# Fitting a minibinder to an ABM domain-containing protein

Our starting design is a helical minibinder of 75 residues, modelled against a mostly helical face of an ABM domain-containing protein.

Target: MTKTLYAEFTVKPGSEARVAEMMRELTEQVRREPGNQLFLPYTRESNPREYFVFEVYRDEAAFQEHITADYGARFNGELADHIEEDGSVLTWLQPVH

Starting design: SAKERALKNIARVAQRARQGSKKAAQHVRFLIKNLGDNPDPDIQRGVQLLREALAEYERRMRRAAGISGSSAANQ

A model of the two together, with the target as the first chain:
Amino acid sequence: MTKTLYAEFTVKPGSEARVAEMMRELTEQVRREPGNQLFLPYTRESNPREYFVFEVYRDEAAFQEHITADYGARFNGELADHIEEDGSVLTWLQPVH
Amino acid sequence: SAKERALKNIARVAQRARQGSKKAAQHVRFLIKNLGDNPDPDIQRGVQLLREALAEYERRMRRAAGISGSSAANQ
């Protein structure tokens, strides 16, 4: 069963350029995952420090591999220093049909 | 398999956190938050490794900062 979620976080003032670079690199790596079906990072137009990332994975195991990947470890480990939250905040979605 | 690779990755980041890597510990905290309620027993076992690694990391950081509770293990 596909796993659909979005990730949210708010970048601290002064970290905008660094996080944008980190996200560009992460996006490139995530989109190469055989189990990733979609990885779409956005910021809110009203506040470009507010990130919203829409993600789809083939199944639960594909998500588990994604969230534990070495490049994800570097991203999330560093991200914690640059955002207001304790880490990226994940919200799971299900289809309406 | 993707789950086998995920479990191997969990073990690796847990080891790095035990060794004192701040970035690894921050990722370990993220994984515990987002995998801690996963019903898969293999993932639960991996999360337990992460919790133990984080606890060890936090003890290491308290010692380095001079903030510690007394224990016989530290003698």

Let's see how it sits. The binder's first helix runs along target Gln64, Glu65 and Thr68, with salt bridges to Glu65 and Asp70. Its second helix gathers Phe30, Leu31 and Leu35 around target Ile67, and also reaches target Gly77 and a strand bearing Leu90. The following loop meets target Glu60, and the third helix rests Ile43 against target Gln64.

Nothing here is measured in an experiment: the structures and the effects on binding are all computational predictions. Each trial is compared with the parent sequence, the best design up to that point, and its changes carry forward only if they bring a predicted gain.

## The two ends of the helical face

Trial 1 makes Q26N in the binder's second helix, and the result is a predicted gain. Gln26 hydrogen-bonds to the backbone of target Gly77 and lies against Gly77 and Ala80. Asn26 does the same, so the contacts don't explain the difference; perhaps the shorter amide gives up less freedom on binding. Asn26 joins the parent sequence.

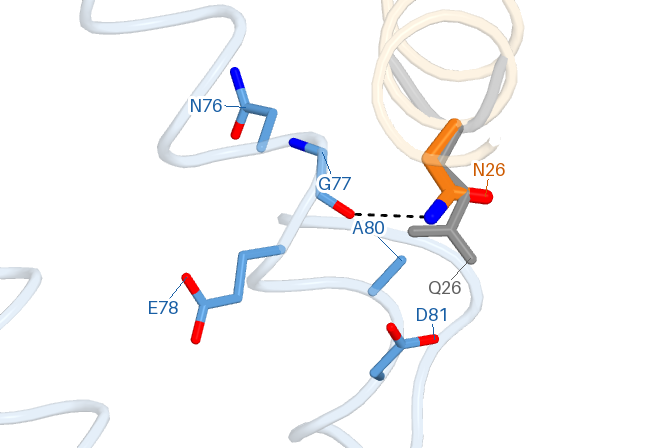
Q26N beside target Gly77 and Ala80, with the old side chain in gray, the new one in orange and target residues in blue. In every panel, a dashed line is a polar contact in that particular model; the text counts only contacts that most of the models share.

Trial 2 pairs R5F in the first helix with I43T in the third, for a large predicted loss. Phe5 still touches target Glu65 but cannot form arginine's salt bridge. Thr43 replaces isoleucine's nonpolar contact with target Gln64 by a hydrogen bond, and binder Leu31 loses touch with target Thr68. Either change could be responsible.

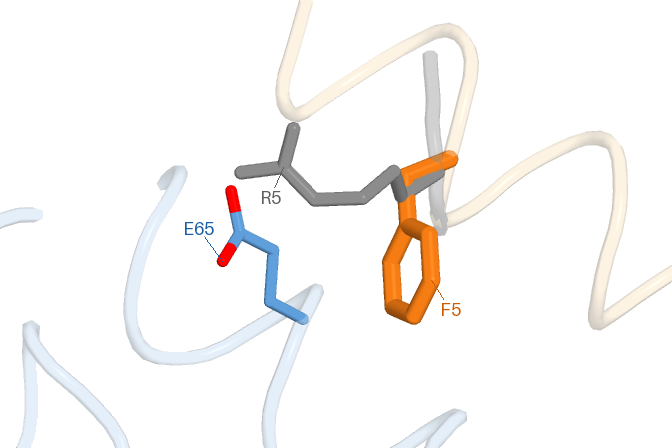
R5F next to target Glu65.

In trial 3, K3W near the start of the first helix brings a large predicted loss. Binder Lys3 only grazes target Ala61 and Gln64. Tryptophan settles against Gln64, while binder Leu35 loses its contact with target Ile67. The bulky ring may add a peripheral contact at the expense of a central one.

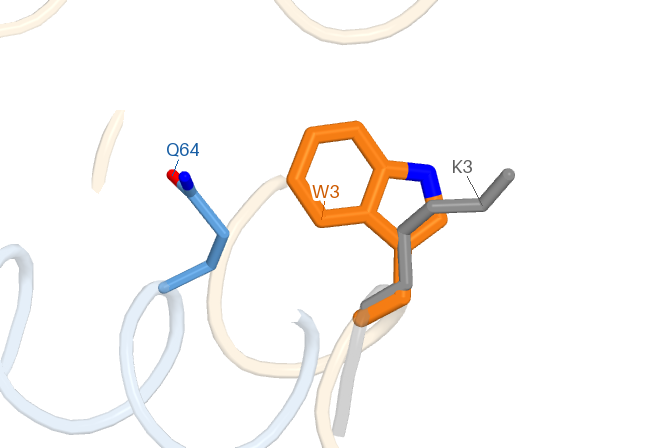
K3W next to target Gln64.

## Around target Ile67 and Glu65

Trial 4 is L35F, in the second helix, and it gives a predicted loss. Leu35 sits against target Ile67; phenylalanine keeps that contact and extends to Gln64. Touching more of the target doesn't help here, possibly because a rigid, flat ring fits the space less well than leucine.

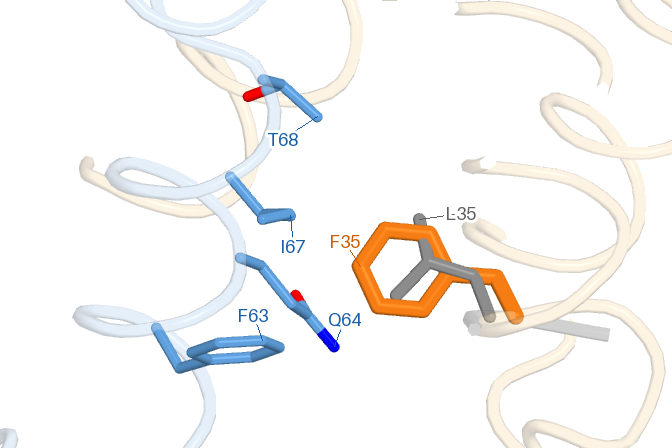
L35F with target Phe63, Gln64, Ile67 and Thr68.

Trial 5 combines F30Q and N34M, a turn apart on the second helix. The predicted loss is large. In the parent sequence, Phe30 spans target Ile67, Asn76, Ser88 and Leu90, while Asn34 touches Ile67 and Leu90. The variant cannot be placed reliably on the target. Removing the aromatic ring is a plausible cause, though this trial doesn't separate the changes.

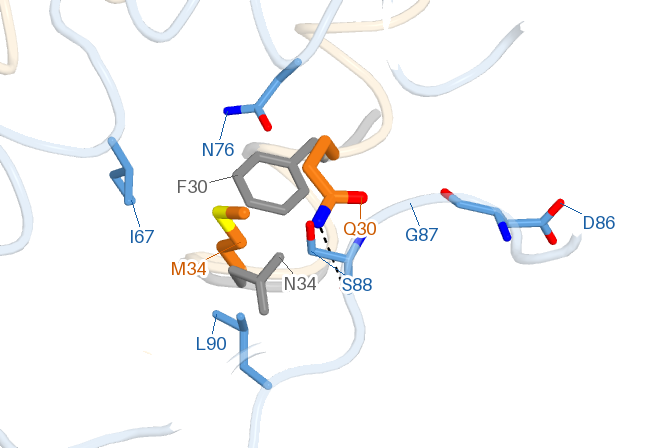
F30Q and N34M near target Ile67, Asn76, Ser88 and Leu90.

With A2R in the first helix and L35M in the second, trial 6 produces a large predicted loss. Arg2 retains alanine's contacts with target Ala61 and Glu65, adding Ala62 and a salt bridge to Glu65, but it approaches the positive target Arg58. Met35 spreads from target Ile67 to Gln64 and Thr68. Binder Ala6 also gains target Thr68, while binder Ile43 leaves Gln64. Repulsion, rearranged packing or both may outweigh the new bridge.

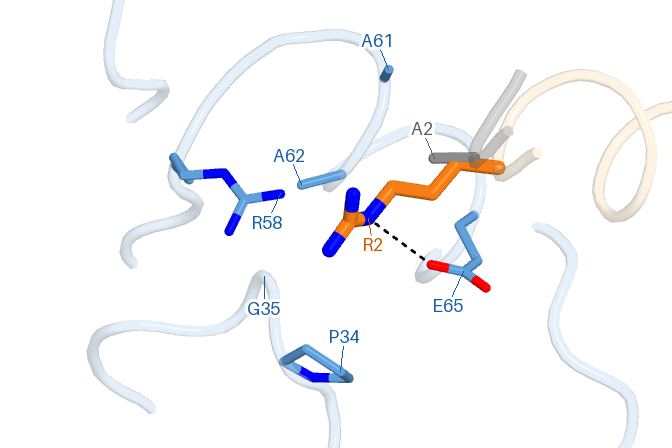
A2R among target Arg58, Ala61, Ala62 and Glu65.

Trial 7 puts L31P into the second helix, at a large predicted loss. Leu31 covers target Ile67 and Thr68, and with proline no dependable binding arrangement emerges. Proline lacks the backbone amide hydrogen that a helix uses, so it probably distorts the helix as well as removing leucine's hydrophobic surface.

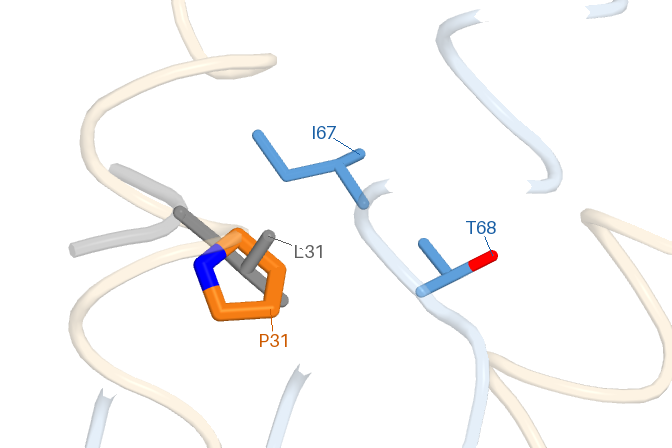
L31P beside target Ile67 and Thr68.

## Facing target Thr68 and Ala73

Trial 8, H27S in the second helix, yields a predicted gain. His27 hydrogen-bonds to the backbone of target Ile67 and touches Ala73 and Asn76; serine keeps only the Ala73 contact. Why would less be better? The spot may be tight, with a small side chain letting the surrounding helix sit more comfortably. We carry Ser27 forward alongside Asn26.

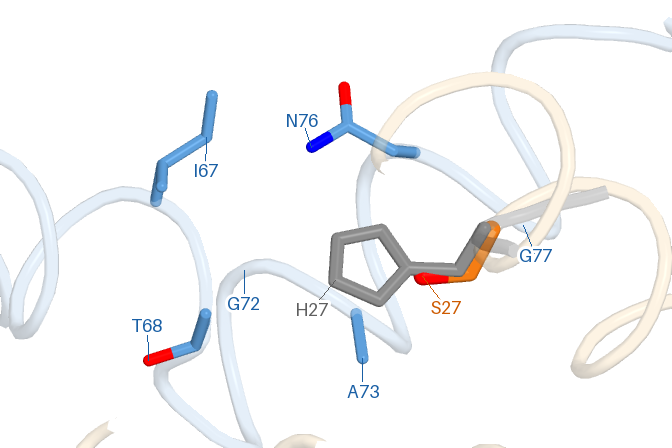
H27S with target Ile67, Ala73 and Asn76.

V13E, on the first helix, leaves predicted binding about the same in trial 9. Val13 just brushes target Ala73, whereas glutamate makes fuller contact, and binder Arg12 gains a hydrogen bond to the backbone of target Thr68. The new charge finds no salt-bridge partner, which may limit its value. We keep Val13.

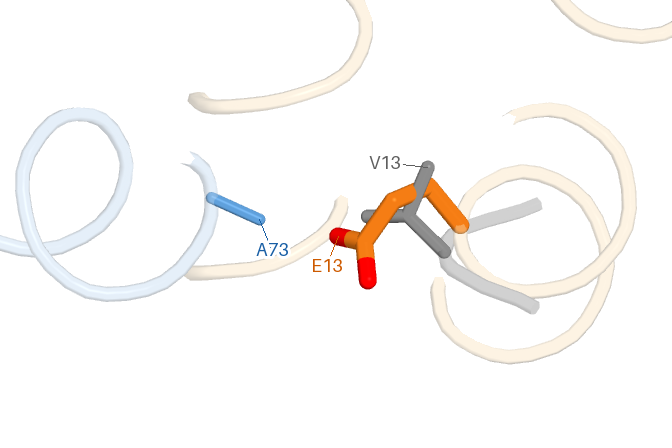
V13E next to target Ala73.

Trial 10 changes neighbours in the first helix, N9Y and I10H, and the prediction is essentially level. Asn9 and Ile10 both lie against target Thr68, with Asn9 hydrogen-bonded to its backbone. In the variant, His10 supplies that bond and Tyr9 reaches target Asp70, Ala73 and Arg74.

The whole binder shifts. Its Ser27 and Phe30 gain interactions with target Ala73, its Ala2 and Arg5 lose packing around target Glu65, and its Arg12 nears the like-charged target Arg74. These effects seem to cancel, and the parent sequence stands.

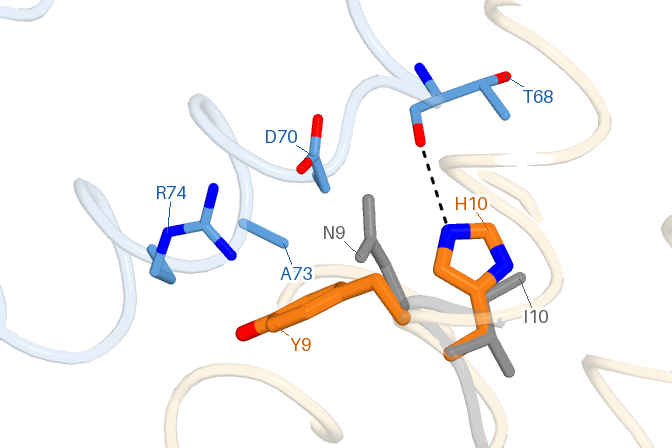
N9Y and I10H near target Thr68, Asp70, Ala73 and Arg74, with the old binder laid onto the new pose.

Trial 11 makes N9W alone, and a large predicted loss follows. Asn9, with its hydrogen bond to the backbone of target Thr68, is replaced, and the model finds no convincing placement. Tyrosine was tolerated here, but alongside His10 and in a shifted pose. Tryptophan may be too large, or the bond may need a neighbour to take it over.

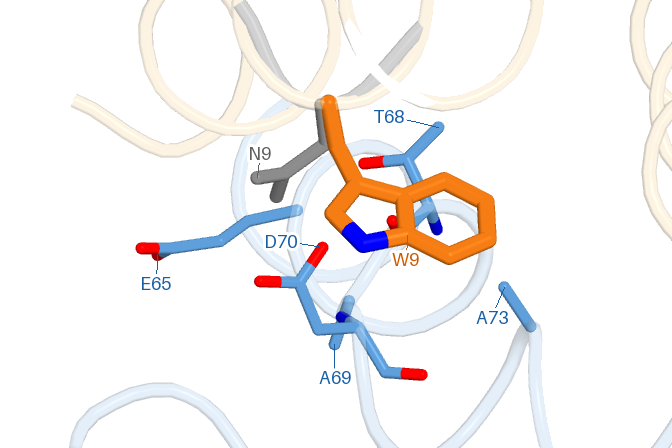
N9W near target Thr68, Asp70 and Ala73, with the variant laid onto the earlier design's pose.

## The rim and the strand at target Leu90

Trial 12 combines K3S and R16H, toward opposite ends of the first helix, with little predicted difference. Like lysine, Ser3 only skims target Gln64, and His16 gives up arginine's faint contact with target Asp70. Elsewhere, binder Ser27 gains hydrogen bonds to the target backbone at Ala73 and Gly77, while binder Arg5, Ala6 and Leu31 lose some packing. Both original side chains appear peripheral, and neither change is kept.

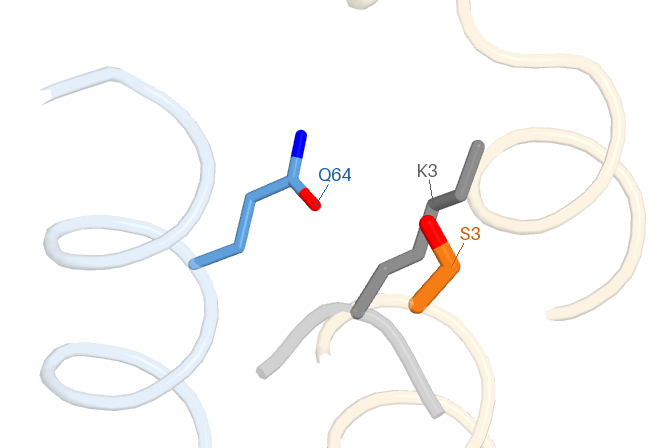
K3S next to target Gln64.

For N34E in the second helix, trial 13 returns a predicted loss. Asn34 touches target Ile67 and Leu90, but glutamate holds only Leu90. Binder Lys33 does gain a hydrogen bond to the backbone of target Ser88. A charged group is costly to strip of water, so it probably suits this hydrophobic patch less than a neutral amide does.

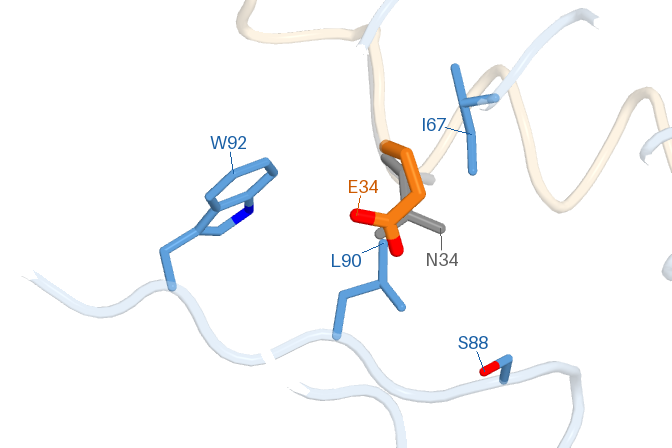
N34E with target Ile67, Ser88, Leu90 and Trp92.

## From target Ala73 to Glu60

Trial 14 introduces S27K in the second helix and shows a large predicted loss. Where serine touches just target Ala73, lysine also reaches Gly72 and Asn76 and hydrogen-bonds to the backbones of Ile67 and Gly72. As with histidine, the larger residue makes more contacts yet fares worse than serine. Crowding could explain both, and lysine may also pay for partly burying its charge.

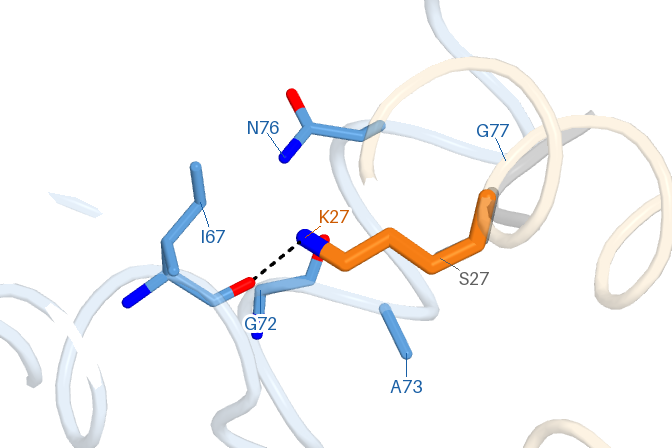
S27K among target Ile67, Gly72, Ala73 and Asn76.

Trial 15 brings together A6I in the first helix and N38R in the loop after the second. Here we get a predicted gain. Ala6 touches target Gln64 and Thr68, whereas Ile6 lies against Gln64 and Glu65, and binder Ala2 loses its contacts with target Ala61 and Glu65.

Arg38 turns asparagine's hydrogen bond with target Glu60 into a salt bridge and reaches target Trp92, although it comes near the target's positive Lys3. Arginine suits an acid beside an aromatic ring, and isoleucine offers more nonpolar surface, so either could contribute. Both enter the parent sequence.

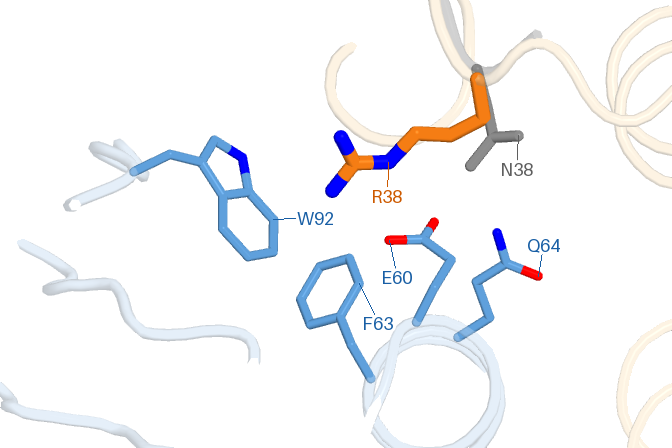
N38R with target Glu60, Phe63, Gln64 and Trp92.

In trial 16, R5N on the first helix is roughly neutral for predicted binding. Arg5 lies along target Glu65 and forms a salt bridge with it. Asn5 offers a hydrogen bond instead, and binder Ala2 regains contact with that glutamate. The bridge therefore looks replaceable, which cautions us against blaming its absence alone for trial 2. Arg5 stays.

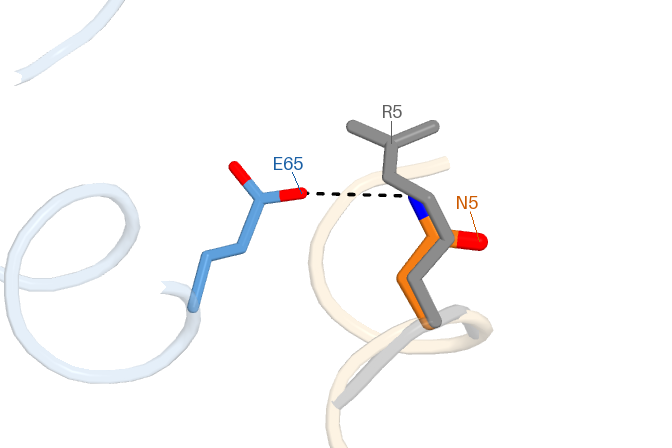
R5N next to target Glu65.

## The middle of the binder's second helix

Trial 17 is F30S, and it comes out as a large predicted loss. Serine cannot cover the surface that Phe30 spans across target Ile67, Asn76, Ser88 and Leu90, and the variant has no trustworthy docked position. This time position 30 changes alone, supporting the inference that its ring anchors the binder between the target's helices and strand.

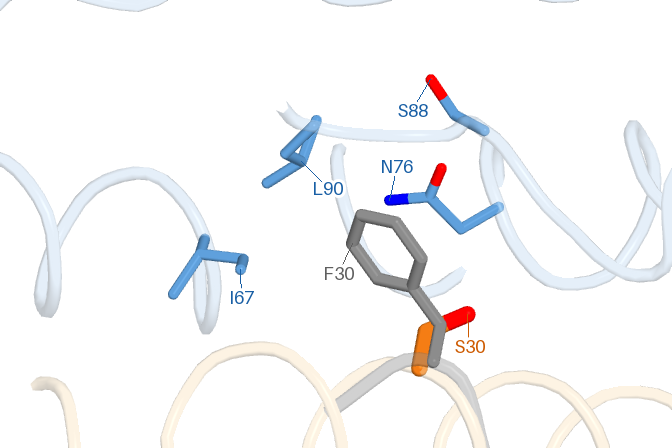
F30S near target Ile67, Asn76, Ser88 and Leu90, with the variant laid onto the earlier design's pose.

Trial 18 repeats S27K, now in a parent sequence carrying Ile6 and Arg38. Again the predicted loss is large. Ser27 rests against target Ala73, but with lysine the complex is too uncertain for us to read its contacts. The result agrees with a preference for a small residue here.

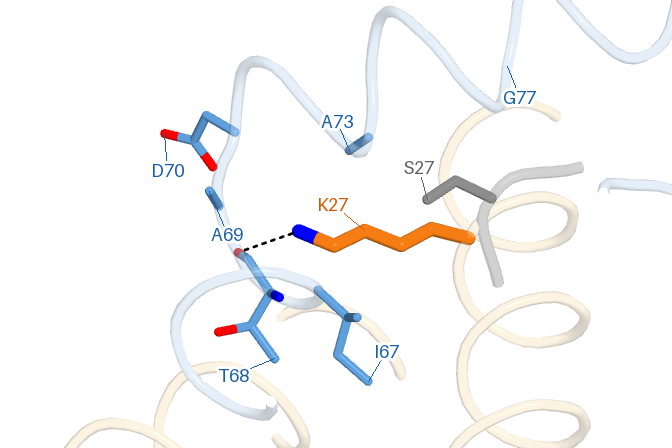
S27K near target Ile67, Thr68, Ala73 and Gly77.

## The interface as a whole

The best design overall comes from trial 15. It carries A6I, Q26N, H27S and N38R, with a confidently modelled interface and a large predicted gain over the start.

Final design: SAKERILKNIARVAQRARQGSKKAANSVRFLIKNLGDRPDPDIQRGVQLLREALAEYERRMRRAAGISGSSAANQ

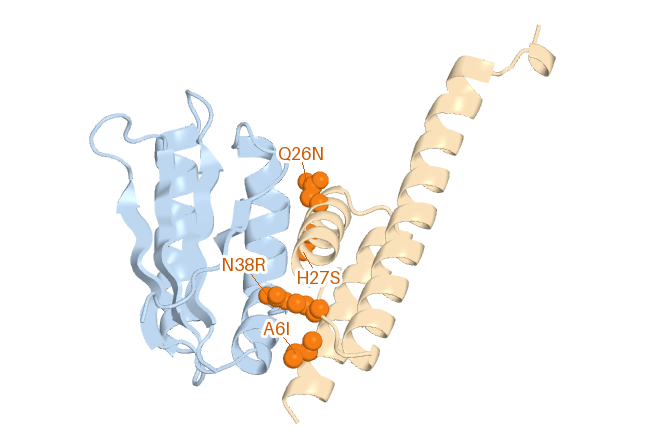
The final complex, with the target in pale blue, the binder in pale orange and side chains that differ from the start as orange spheres.

So what does this target want? The predictions favor a hydrophobic centre around target Ile67: an aromatic Phe30 on the binder, with leucines at 31 and 35 and a neutral Asn34 facing target Leu90. Nearby, they favor compact binder residues, with Ser27 against target Ala73 and Asn26 bonded to the backbone of target Gly77.

Around that centre, the favored design keeps a hydrogen bond from binder Asn9 to the backbone of target Thr68. Binder Arg12 and Lys22 pair with target Asp70 and Asp81, though neither position is varied. Binder position 5 accepts arginine or asparagine opposite target Glu65. Ile6 and Arg38 are favored as a pair, the first lying over target Gln64 and Glu65, the second meeting Glu60 and Trp92.

On the binder, the predictions argue against a small polar residue at 30, proline at 31, glutamate at 34, phenylalanine at 35, long or bulky side chains at 27, and tryptophan at 3 or 9. Across this surface, they favor a side chain that fits its space over one that simply touches more of the target.